# Minibinder design against a periplasmic heavy metal sensor

The target is a periplasmic heavy metal sensor from Mesonia.

Target sequence: MMKKYAFFLFFGLLSLGLQAQHQLLLMEATPKIEKKADFESKKIAKLLALGPDERLLVRNALMVHEVQKQKIEKTTWSAARKKAMYDKIDATLTGELANILTPNQFKIFMRYQEDQRQKLRQQQKVENADKIRTQGQTNKF

Starting binder: RRERRRRELRERFQELMLEQAREFDEFIESADDGDGDGDDDDDEEAMAAFERLLENHVQEIKELAEELRESR

Structure prediction before any mutation:
């Protein structure tokens, strides 16, 4: 029966459409991700003096990266496997930016990222110190 | 013309972003089917496939960035 082959081809096309619909929903349903990508790309564009085309590429790379993090988070994978995947997508974003940016811009960007990591470590130390102080001390101020 | 190239760049970037998202979903669905038996070899193969997927995405962005530089 030749109808079996037509059915398989038709079913395969429906499967591709379903996957595209799922991806479009995730890419469009998250104004928060778009706002975050807009904010971060504006900061990077100011830091690196990006033109509008480079800013667009950076913005979209950041947006894709945030969507990827959300998709990994929703899996049932172990924390260790999720961490390995987060590390891989982080490295991928860095590699994409290395291709978008000039070598000098990329060097400045990598320094900026390290400064942000150090800022977060310092904020965490202050927050931890405040928790200890609140538990055992009276803050005069 | 720079205006035509910018419009083509935006259109190609849109298509690329959707394609990369679809490929990422396909990987996630294949790796998260719940039939993982906890075999270390399966995890290594899955992570290697993931790395190849992401390397392809990096290469696609590289080609787009090269076209952007050529349009200047």
């Amino acid at each position: 029966m030749m109808k079996k082959y037509a059915f398989f081809l038709f079913f395969g096309l429906l499967s591709l459409g379903l996957q595209a619909q799922h991806q479009l929903l995730l890419m469009e349903a998250t104004p928060k991700i778009e706002k975050k990508a807009d904010f971060e790309s504006k900061k990077i564009a100011k830091l690196l003096a990006l033109g509008p085309d480079e800013r667009l590429l950076v913005r979209n790379a950041l947006m894709v990266h945030e969507v990827q993090k959300q998709k990994i988070e929703k899996t049932t994978w172990s924390a260790a496997r999720k961490k390995a995947m987060y590390d891989k997508i982080d490295a991928t974003l860095t590699g994409e930016l290395a291709n978008i940016l000039t070598p000098n811009q990329f060097k400045i960007f990598m320094r900026y990222q390290e400064d942000q990591r150090q800022k977060l470590r310092q904020q965490q130390k202050v927050e931890n110190a405040d928790k200890i102080r609140t538990q055992g001390q009276t803050n005069k101020f | 013309r720079r205006e035509r190239r910018r419009r083509e760049l935006r259109e190609r970037f849109q298509e690329l972003m959707l394609e990369q998202a679809r490929e990422f979903d396909e990987f996630i669905e294949s790796a998260d089917d719940g039939d993982g038996d906890g075999d270390d070899d399966d995890d290594e193969e899955a992570m290697a496939a993931f790395e190849r997927l992401l390397e392809n995405h990096v290469q696609e962005i590289k080609e787009l960035a090269e076209e952007l530089r050529e349009s200047r």

Structures and outcomes alike are computed rather than measured, with each effect reflecting how a model rates the predicted interface.

1. L9V makes no appreciable difference in silico, so the starting binder remains the working design. Position 9 lies in the binder's first helix, where neither leucine nor the smaller valine keeps a steady hold on the target. Binder Met17 loses its contact with target Met63, apparently at little cost.

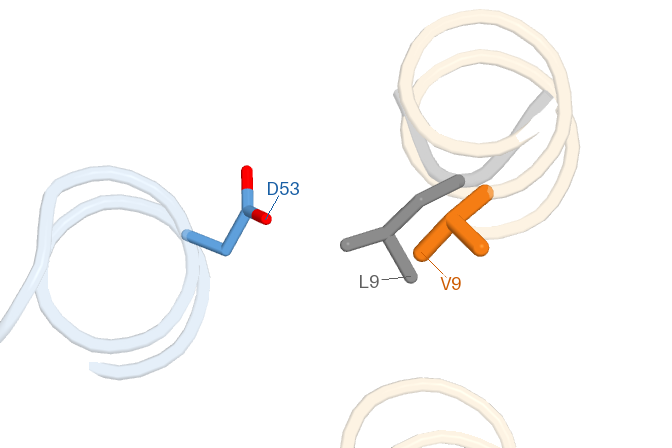
L9V near target Asp53, with the old side chain in gray, the new one in orange and target residues in blue. These views use one predicted model apiece and draw its polar contacts as dashes; some don't hold up in repeat predictions, and the text doesn't count them.

2. D25Y is predicted to diminish binding. In the first helix, binder Asp25 rests against target Gln23 and forms a salt bridge with target Lys71. Tyrosine still lies against the lysine and gains a hydrogen bond to target Glu28, but gives up the charge pair and the glutamine. Neighboring contacts also rearrange, so either the missing charge or the bulky ring could be responsible.

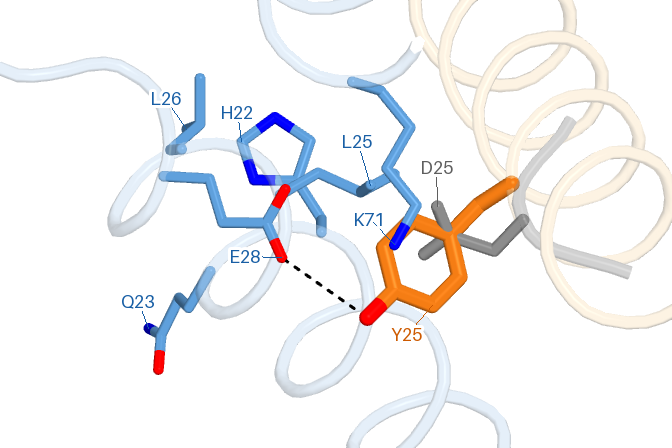
D25Y with target Gln23, Glu28, Lys71 and nearby residues.

3. R6E performs about as well as the working design in silico. This charge reversal in the first helix replaces a salt bridge to target Asp53 with a close approach of like charges. That would ordinarily be unfavorable, which suggests that the pairing contributes little.

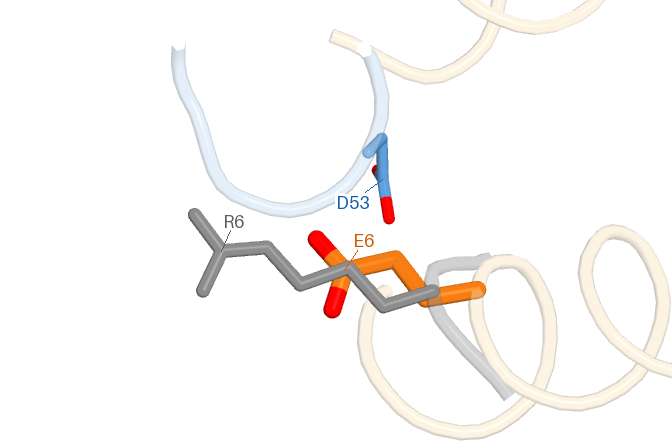
R6E beside target Asp53.

4. Q20I underperforms in silico by a wide margin. Binder Gln20, in the first helix, has no stable partner on the target, and isoleucine only grazes target Val64, Gln68 and Glu96. The whole binder shifts, however, and contacts along that helix are lost, including binder Arg10 with target Leu56. The damage may come from this repositioning, though the local contacts do not show why it happens.

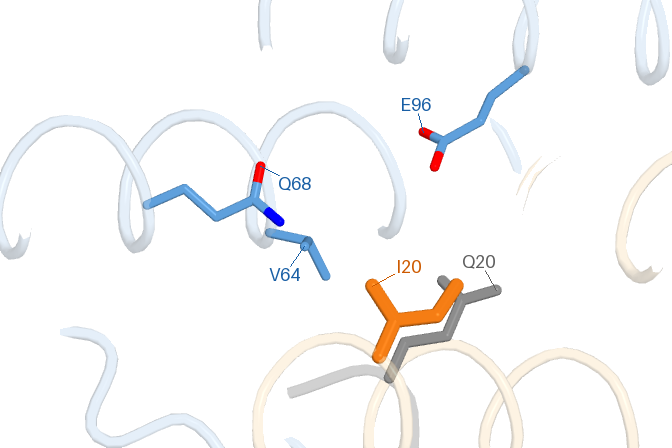
Q20I with target Val64, Gln68 and Glu96, the old binder superimposed on the new pose.

5. With D32L, predicted binding is essentially unchanged. Binder Asp32, late in the first helix, hydrogen-bonds to Thr76 and Trp77 in a target loop and leans on the tryptophan. Leucine keeps only the packing. Either the hydrogen bonds are worth little or a nonpolar contact with the ring makes up for them.

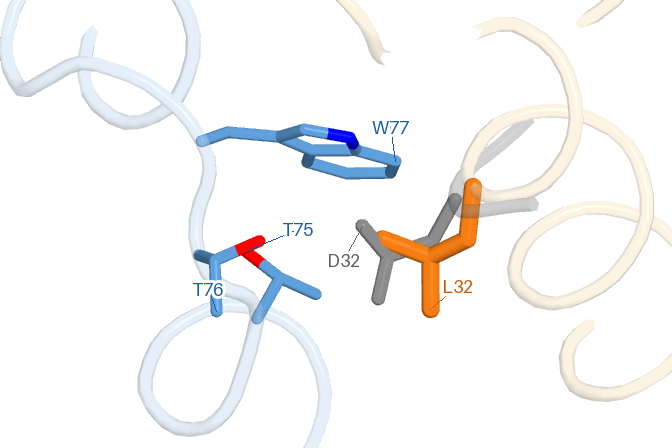
D32L at the target loop of Thr75, Thr76 and Trp77.

6. F24A underperforms the working design in silico. The ring of binder Phe24 extends from the first helix to target Gln68, Lys71 and Ile72, whereas alanine reaches only the glutamine. Contacts around the target loop shuffle as well. A large hydrophobic side chain probably suits this spot because it can cover both the isoleucine and the aliphatic stem of the lysine.

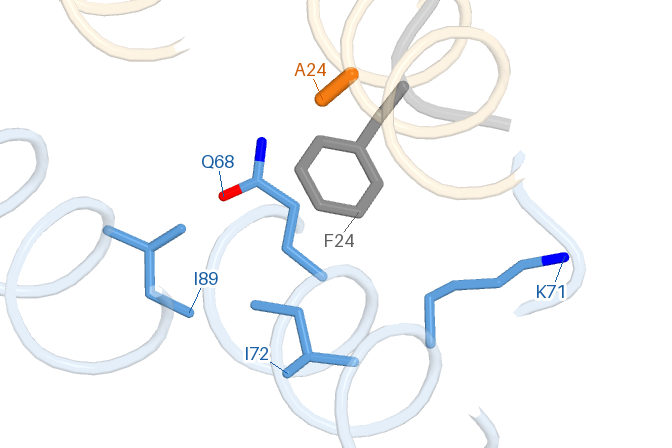
F24A among target Gln68, Lys71, Ile72 and Ile89.

7. D25S leaves predicted binding about where it was. Serine trades the salt bridge to target Lys71 for a hydrogen bond and stays packed against that residue. A negative charge thus seems dispensable at binder position 25, making bulk the likelier explanation for the tyrosine result.

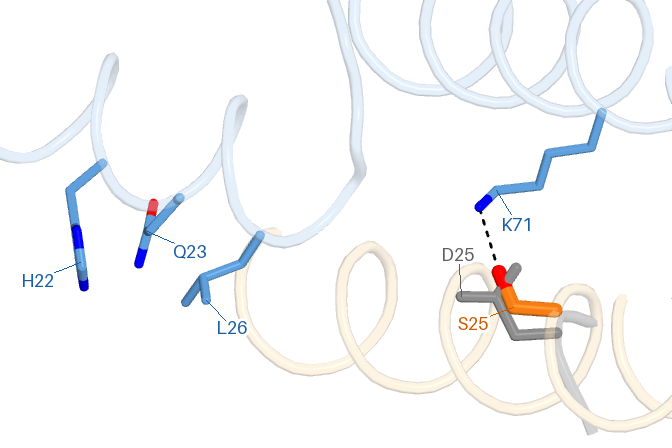
D25S with target His22, Gln23, Leu26 and Lys71.

8. R69V is expected to diminish binding. From the second helix, binder Arg69 donates a hydrogen bond to the backbone of target Asn99. The short valine side chain has no donor and finds no lasting contact, and farther away binder Ala21 parts from target Met27. The lost hydrogen bond plausibly helps to secure this end of the helix.

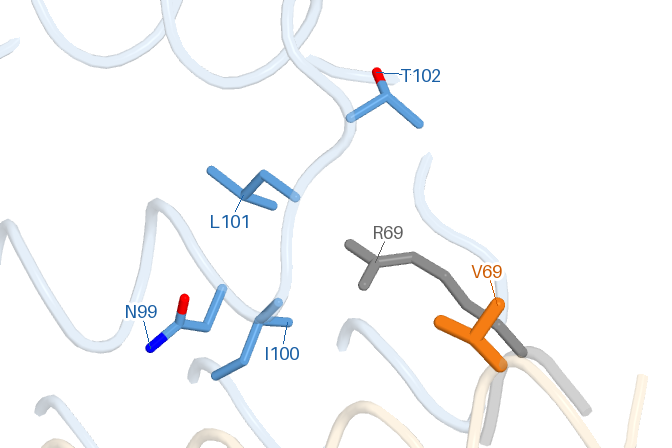
R69V opposite target Asn99, Ile100, Leu101 and Thr102.

9. D32N comes out level with the working design in silico. Asparagine retains a hydrogen bond to target Trp77, but neither the packing against it nor the bond to target Thr76. A distant salt bridge from binder Arg72 to target Glu54 also disappears. Taken with the leucine variant, this marks binder position 32 as tolerant.

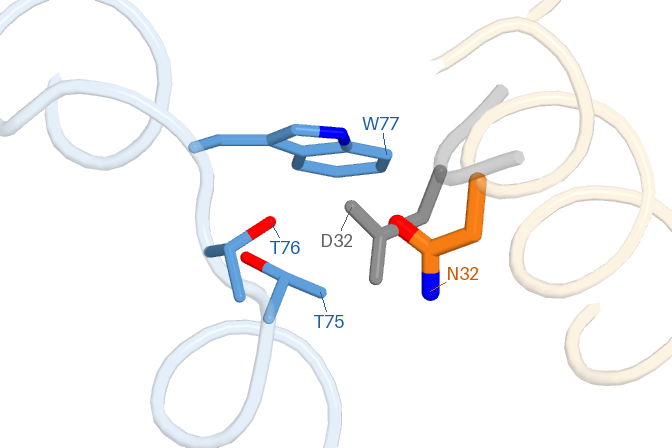
D32N alongside target Thr75, Thr76 and Trp77.

10. For F50W, the prediction is diminished binding. Binder Phe50, in the second helix, nestles against target Met85, Lys88 and Ile89. Tryptophan keeps the methionine and isoleucine but loses the lysine, while binder Met47 and Val58 let go of target Ala84 and Glu96, respectively. The larger ring may prevent the helix from seating closely.

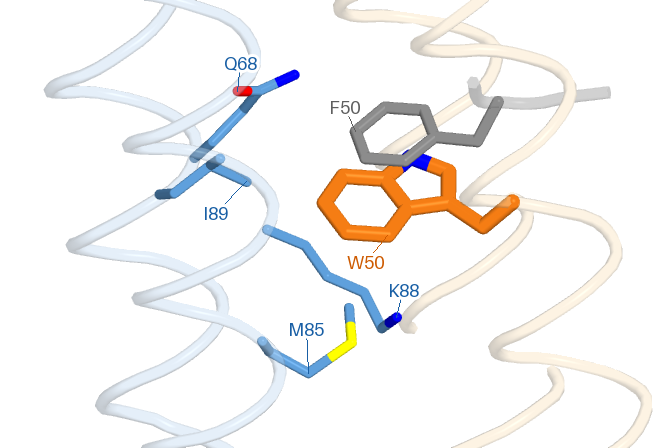
F50W with target Gln68, Met85, Lys88 and Ile89.

11. F50V also underperforms in silico. Valine touches target Met85 and Lys88 but falls short of Ile89, and a new contact between binder Phe24 and target Met85 does not make up the difference. With both a larger and a smaller residue faring worse, this patch appears well matched to phenylalanine.

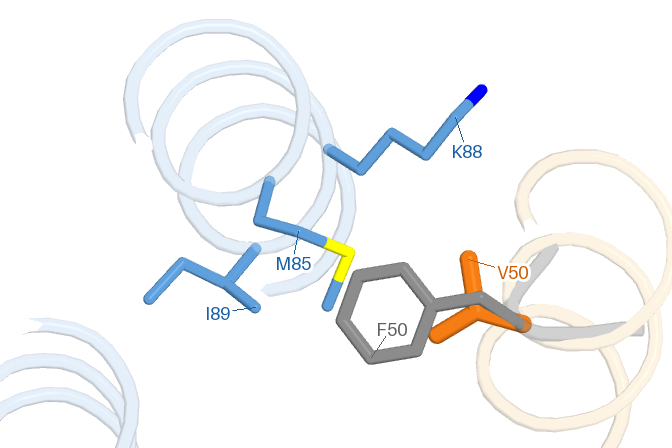
F50V facing target Met85, Lys88 and Ile89.

12. D43G has no clear effect on predicted binding. Glycine removes the salt bridge from binder Asp43, early in the second helix, to target Arg81, and binder Phe27 slips off target Met85. Charge pairs at the edge of an interface often add little because water competes for both partners, which may be the case here.

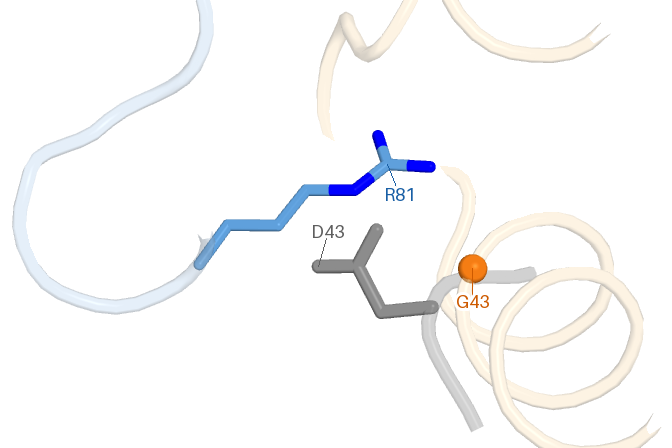
D43G next to target Arg81.

13. A21L is predicted to boost binding, and this variant becomes the working design. Binder Ala21, in the first helix, contacts only target Met27. Leucine reaches Val64 and Val67 on the target helix that binder Phe24 also engages. The likely gain is burial of nonpolar surface that a methyl group is too short to cover.

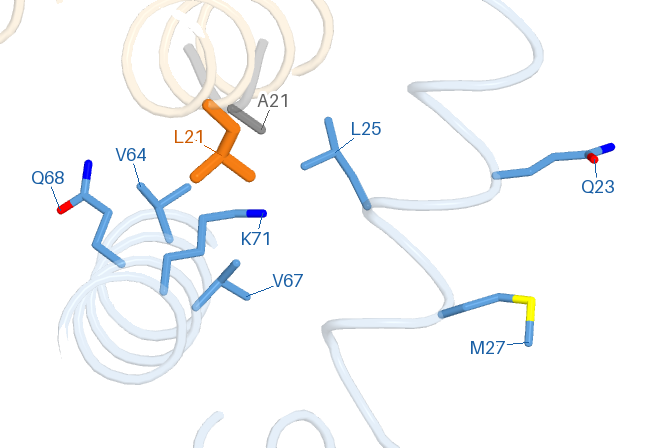
A21L with target Met27, Val64, Val67 and their neighbors.

14. K62R, made on the design that now carries A21L, is neutral in silico and is not kept. Arginine lies against target Asn99 from the second helix, as lysine does, so one long, positive side chain seems to serve as well as the other. Binder Asp25 ends up near the like charge of target Glu28 without evident penalty.

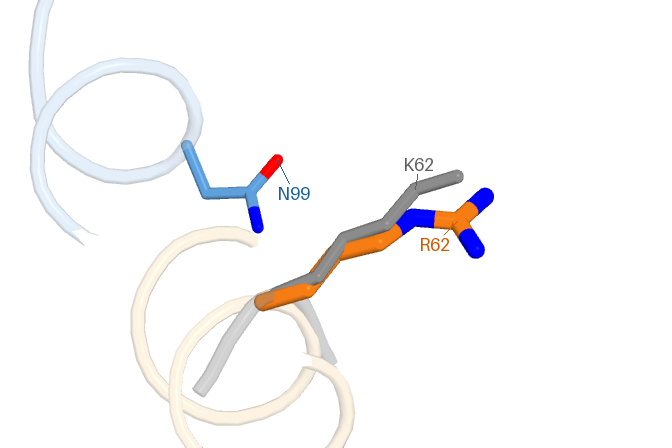
K62R beside target Asn99.

15. L21Q underperforms the working design in silico. Glutamine gives up the leucine's packing against target Val64 and Val67 and merely brushes target Leu26, Glu28 and Lys71. Because the two side chains are similar in size, the advantage of binder Leu21 probably depends on hydrophobic character as well as reach.

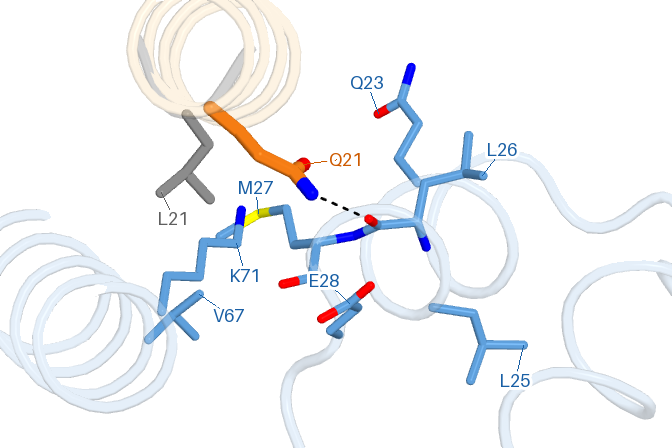
L21Q amid target residues including Leu26, Glu28, Val67 and Lys71.

16. M17R neither boosts nor diminishes predicted binding to any clear degree. Binder Met17, in the first helix, sits against target Asn60 and Val64; arginine keeps the valine contact and forms a salt bridge with target Glu96. Meanwhile, binder Leu21 loses target Val67 and binder Ile61 loses target Ile100. The new charge pair may simply offset the lost packing, and methionine stays.

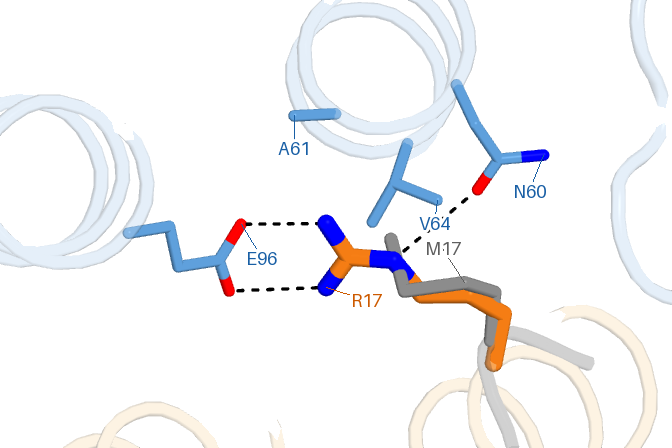
M17R with target Asn60, Ala61, Val64 and Glu96.

17. F50W, now in the A21L background, is predicted to diminish binding sharply. This time tryptophan keeps the phenylalanine's partners, target Met85, Lys88 and Ile89, but its neighbors suffer: binder Met47 loses target Ala84, and binder Leu54 loses target Lys88 and Ile89. New hydrogen bonds to target Glu96 and Asn99 do not rescue it. Again, the bigger ring seems to fit at the expense of the surrounding helix.

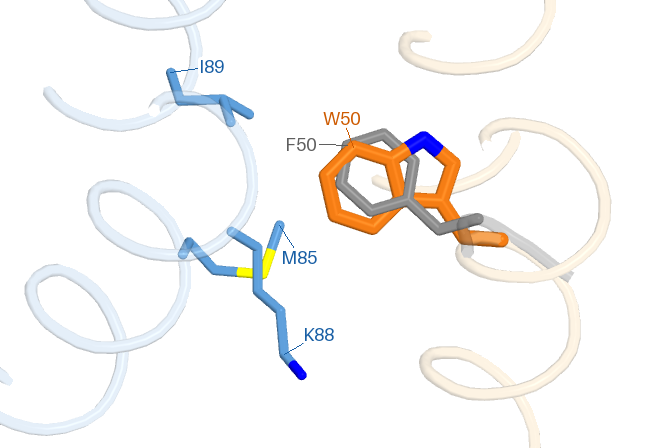
F50W against target Met85, Lys88 and Ile89.

18. The L54I variant underperforms in silico. Binder Leu54, a helical turn beyond Phe50, spans target Lys88, Ile89 and Thr92, while isoleucine holds only the threonine. The two residues are isomers, so shape is the probable cause: isoleucine branches nearer the backbone and places less of its bulk out on the target surface.

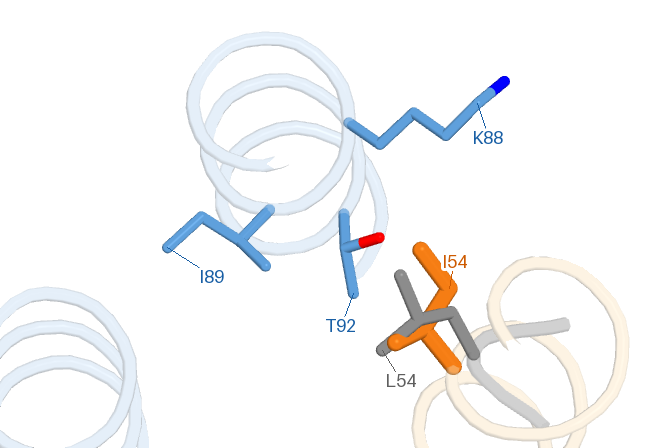
L54I opposite target Lys88, Ile89 and Thr92.

19. F27Y outperforms the working design in silico and is carried forward. Binder Phe27, in the first helix, rests on target Met85, whereas tyrosine makes only glancing contact with target Trp77, Arg81 and Met85. Its hydroxyl may suit these partly polar surroundings, but the contacts themselves do not explain the gain.

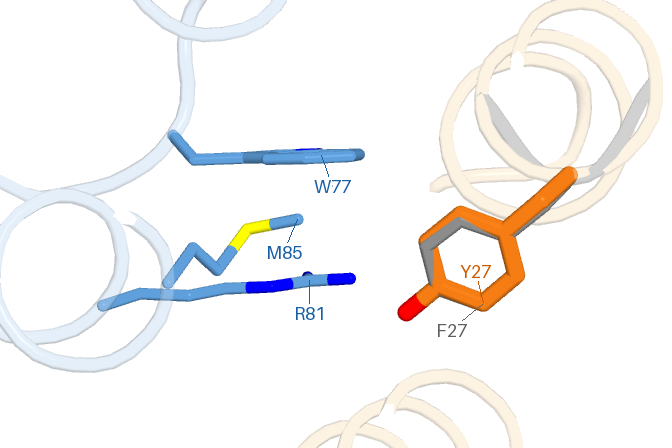
F27Y with target Trp77, Arg81 and Met85.

The best design overall is A21L/F27Y, which far outperforms the starting binder in silico and has a confidently predicted interface.

Final binder: RRERRRRELRERFQELMLEQLREFDEYIESADDGDGDGDDDDDEEAMAAFERLLENHVQEIKELAEELRESR

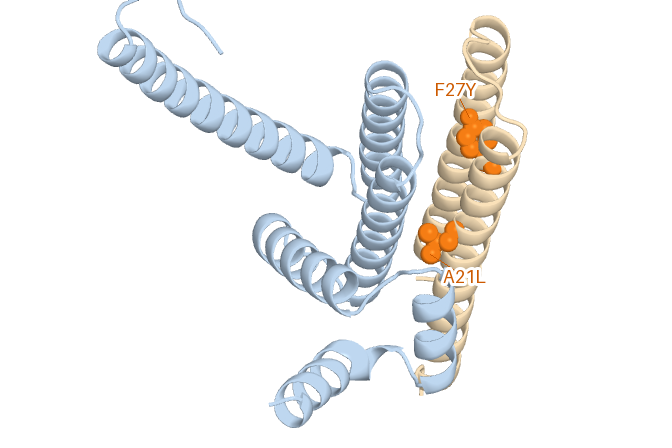
The final complex, with the target in pale blue, the binder in pale orange and the A21L/F27Y side chains as orange spheres.

Against this target, the predictions favor closely fitted hydrophobic side chains on both binder helices. On the first, position 21 does best with leucine, which covers target Met27, Val64 and Val67 in the final complex, and position 24 favors phenylalanine over alanine against target Gln68, Lys71 and Ile72. Tyrosine is preferred to phenylalanine at binder position 27, for reasons that remain unclear. On the second helix, binder Phe50 and Leu54 together cover target Met85, Lys88, Ile89 and Thr92, where both size and branching appear to matter. Two polar binder residues are also worth keeping: Arg69, which reaches the backbone of target Asn99, and Gln20, whose replacement by isoleucine moves the whole pose.

The salt bridges tested seem to count for less, since those at binder positions 6, 25 and 43 can each be removed with little predicted effect, and adding one at position 17 brings no net gain. Binder positions 32 and 62 also tolerate the changes tried. What the predictions disfavor in the binder is a small or polar residue at 21, a truncated side chain at 24, a bulky ring at 25, tryptophan or valine at 50, and β-branched replacements at 20, 54 and 69.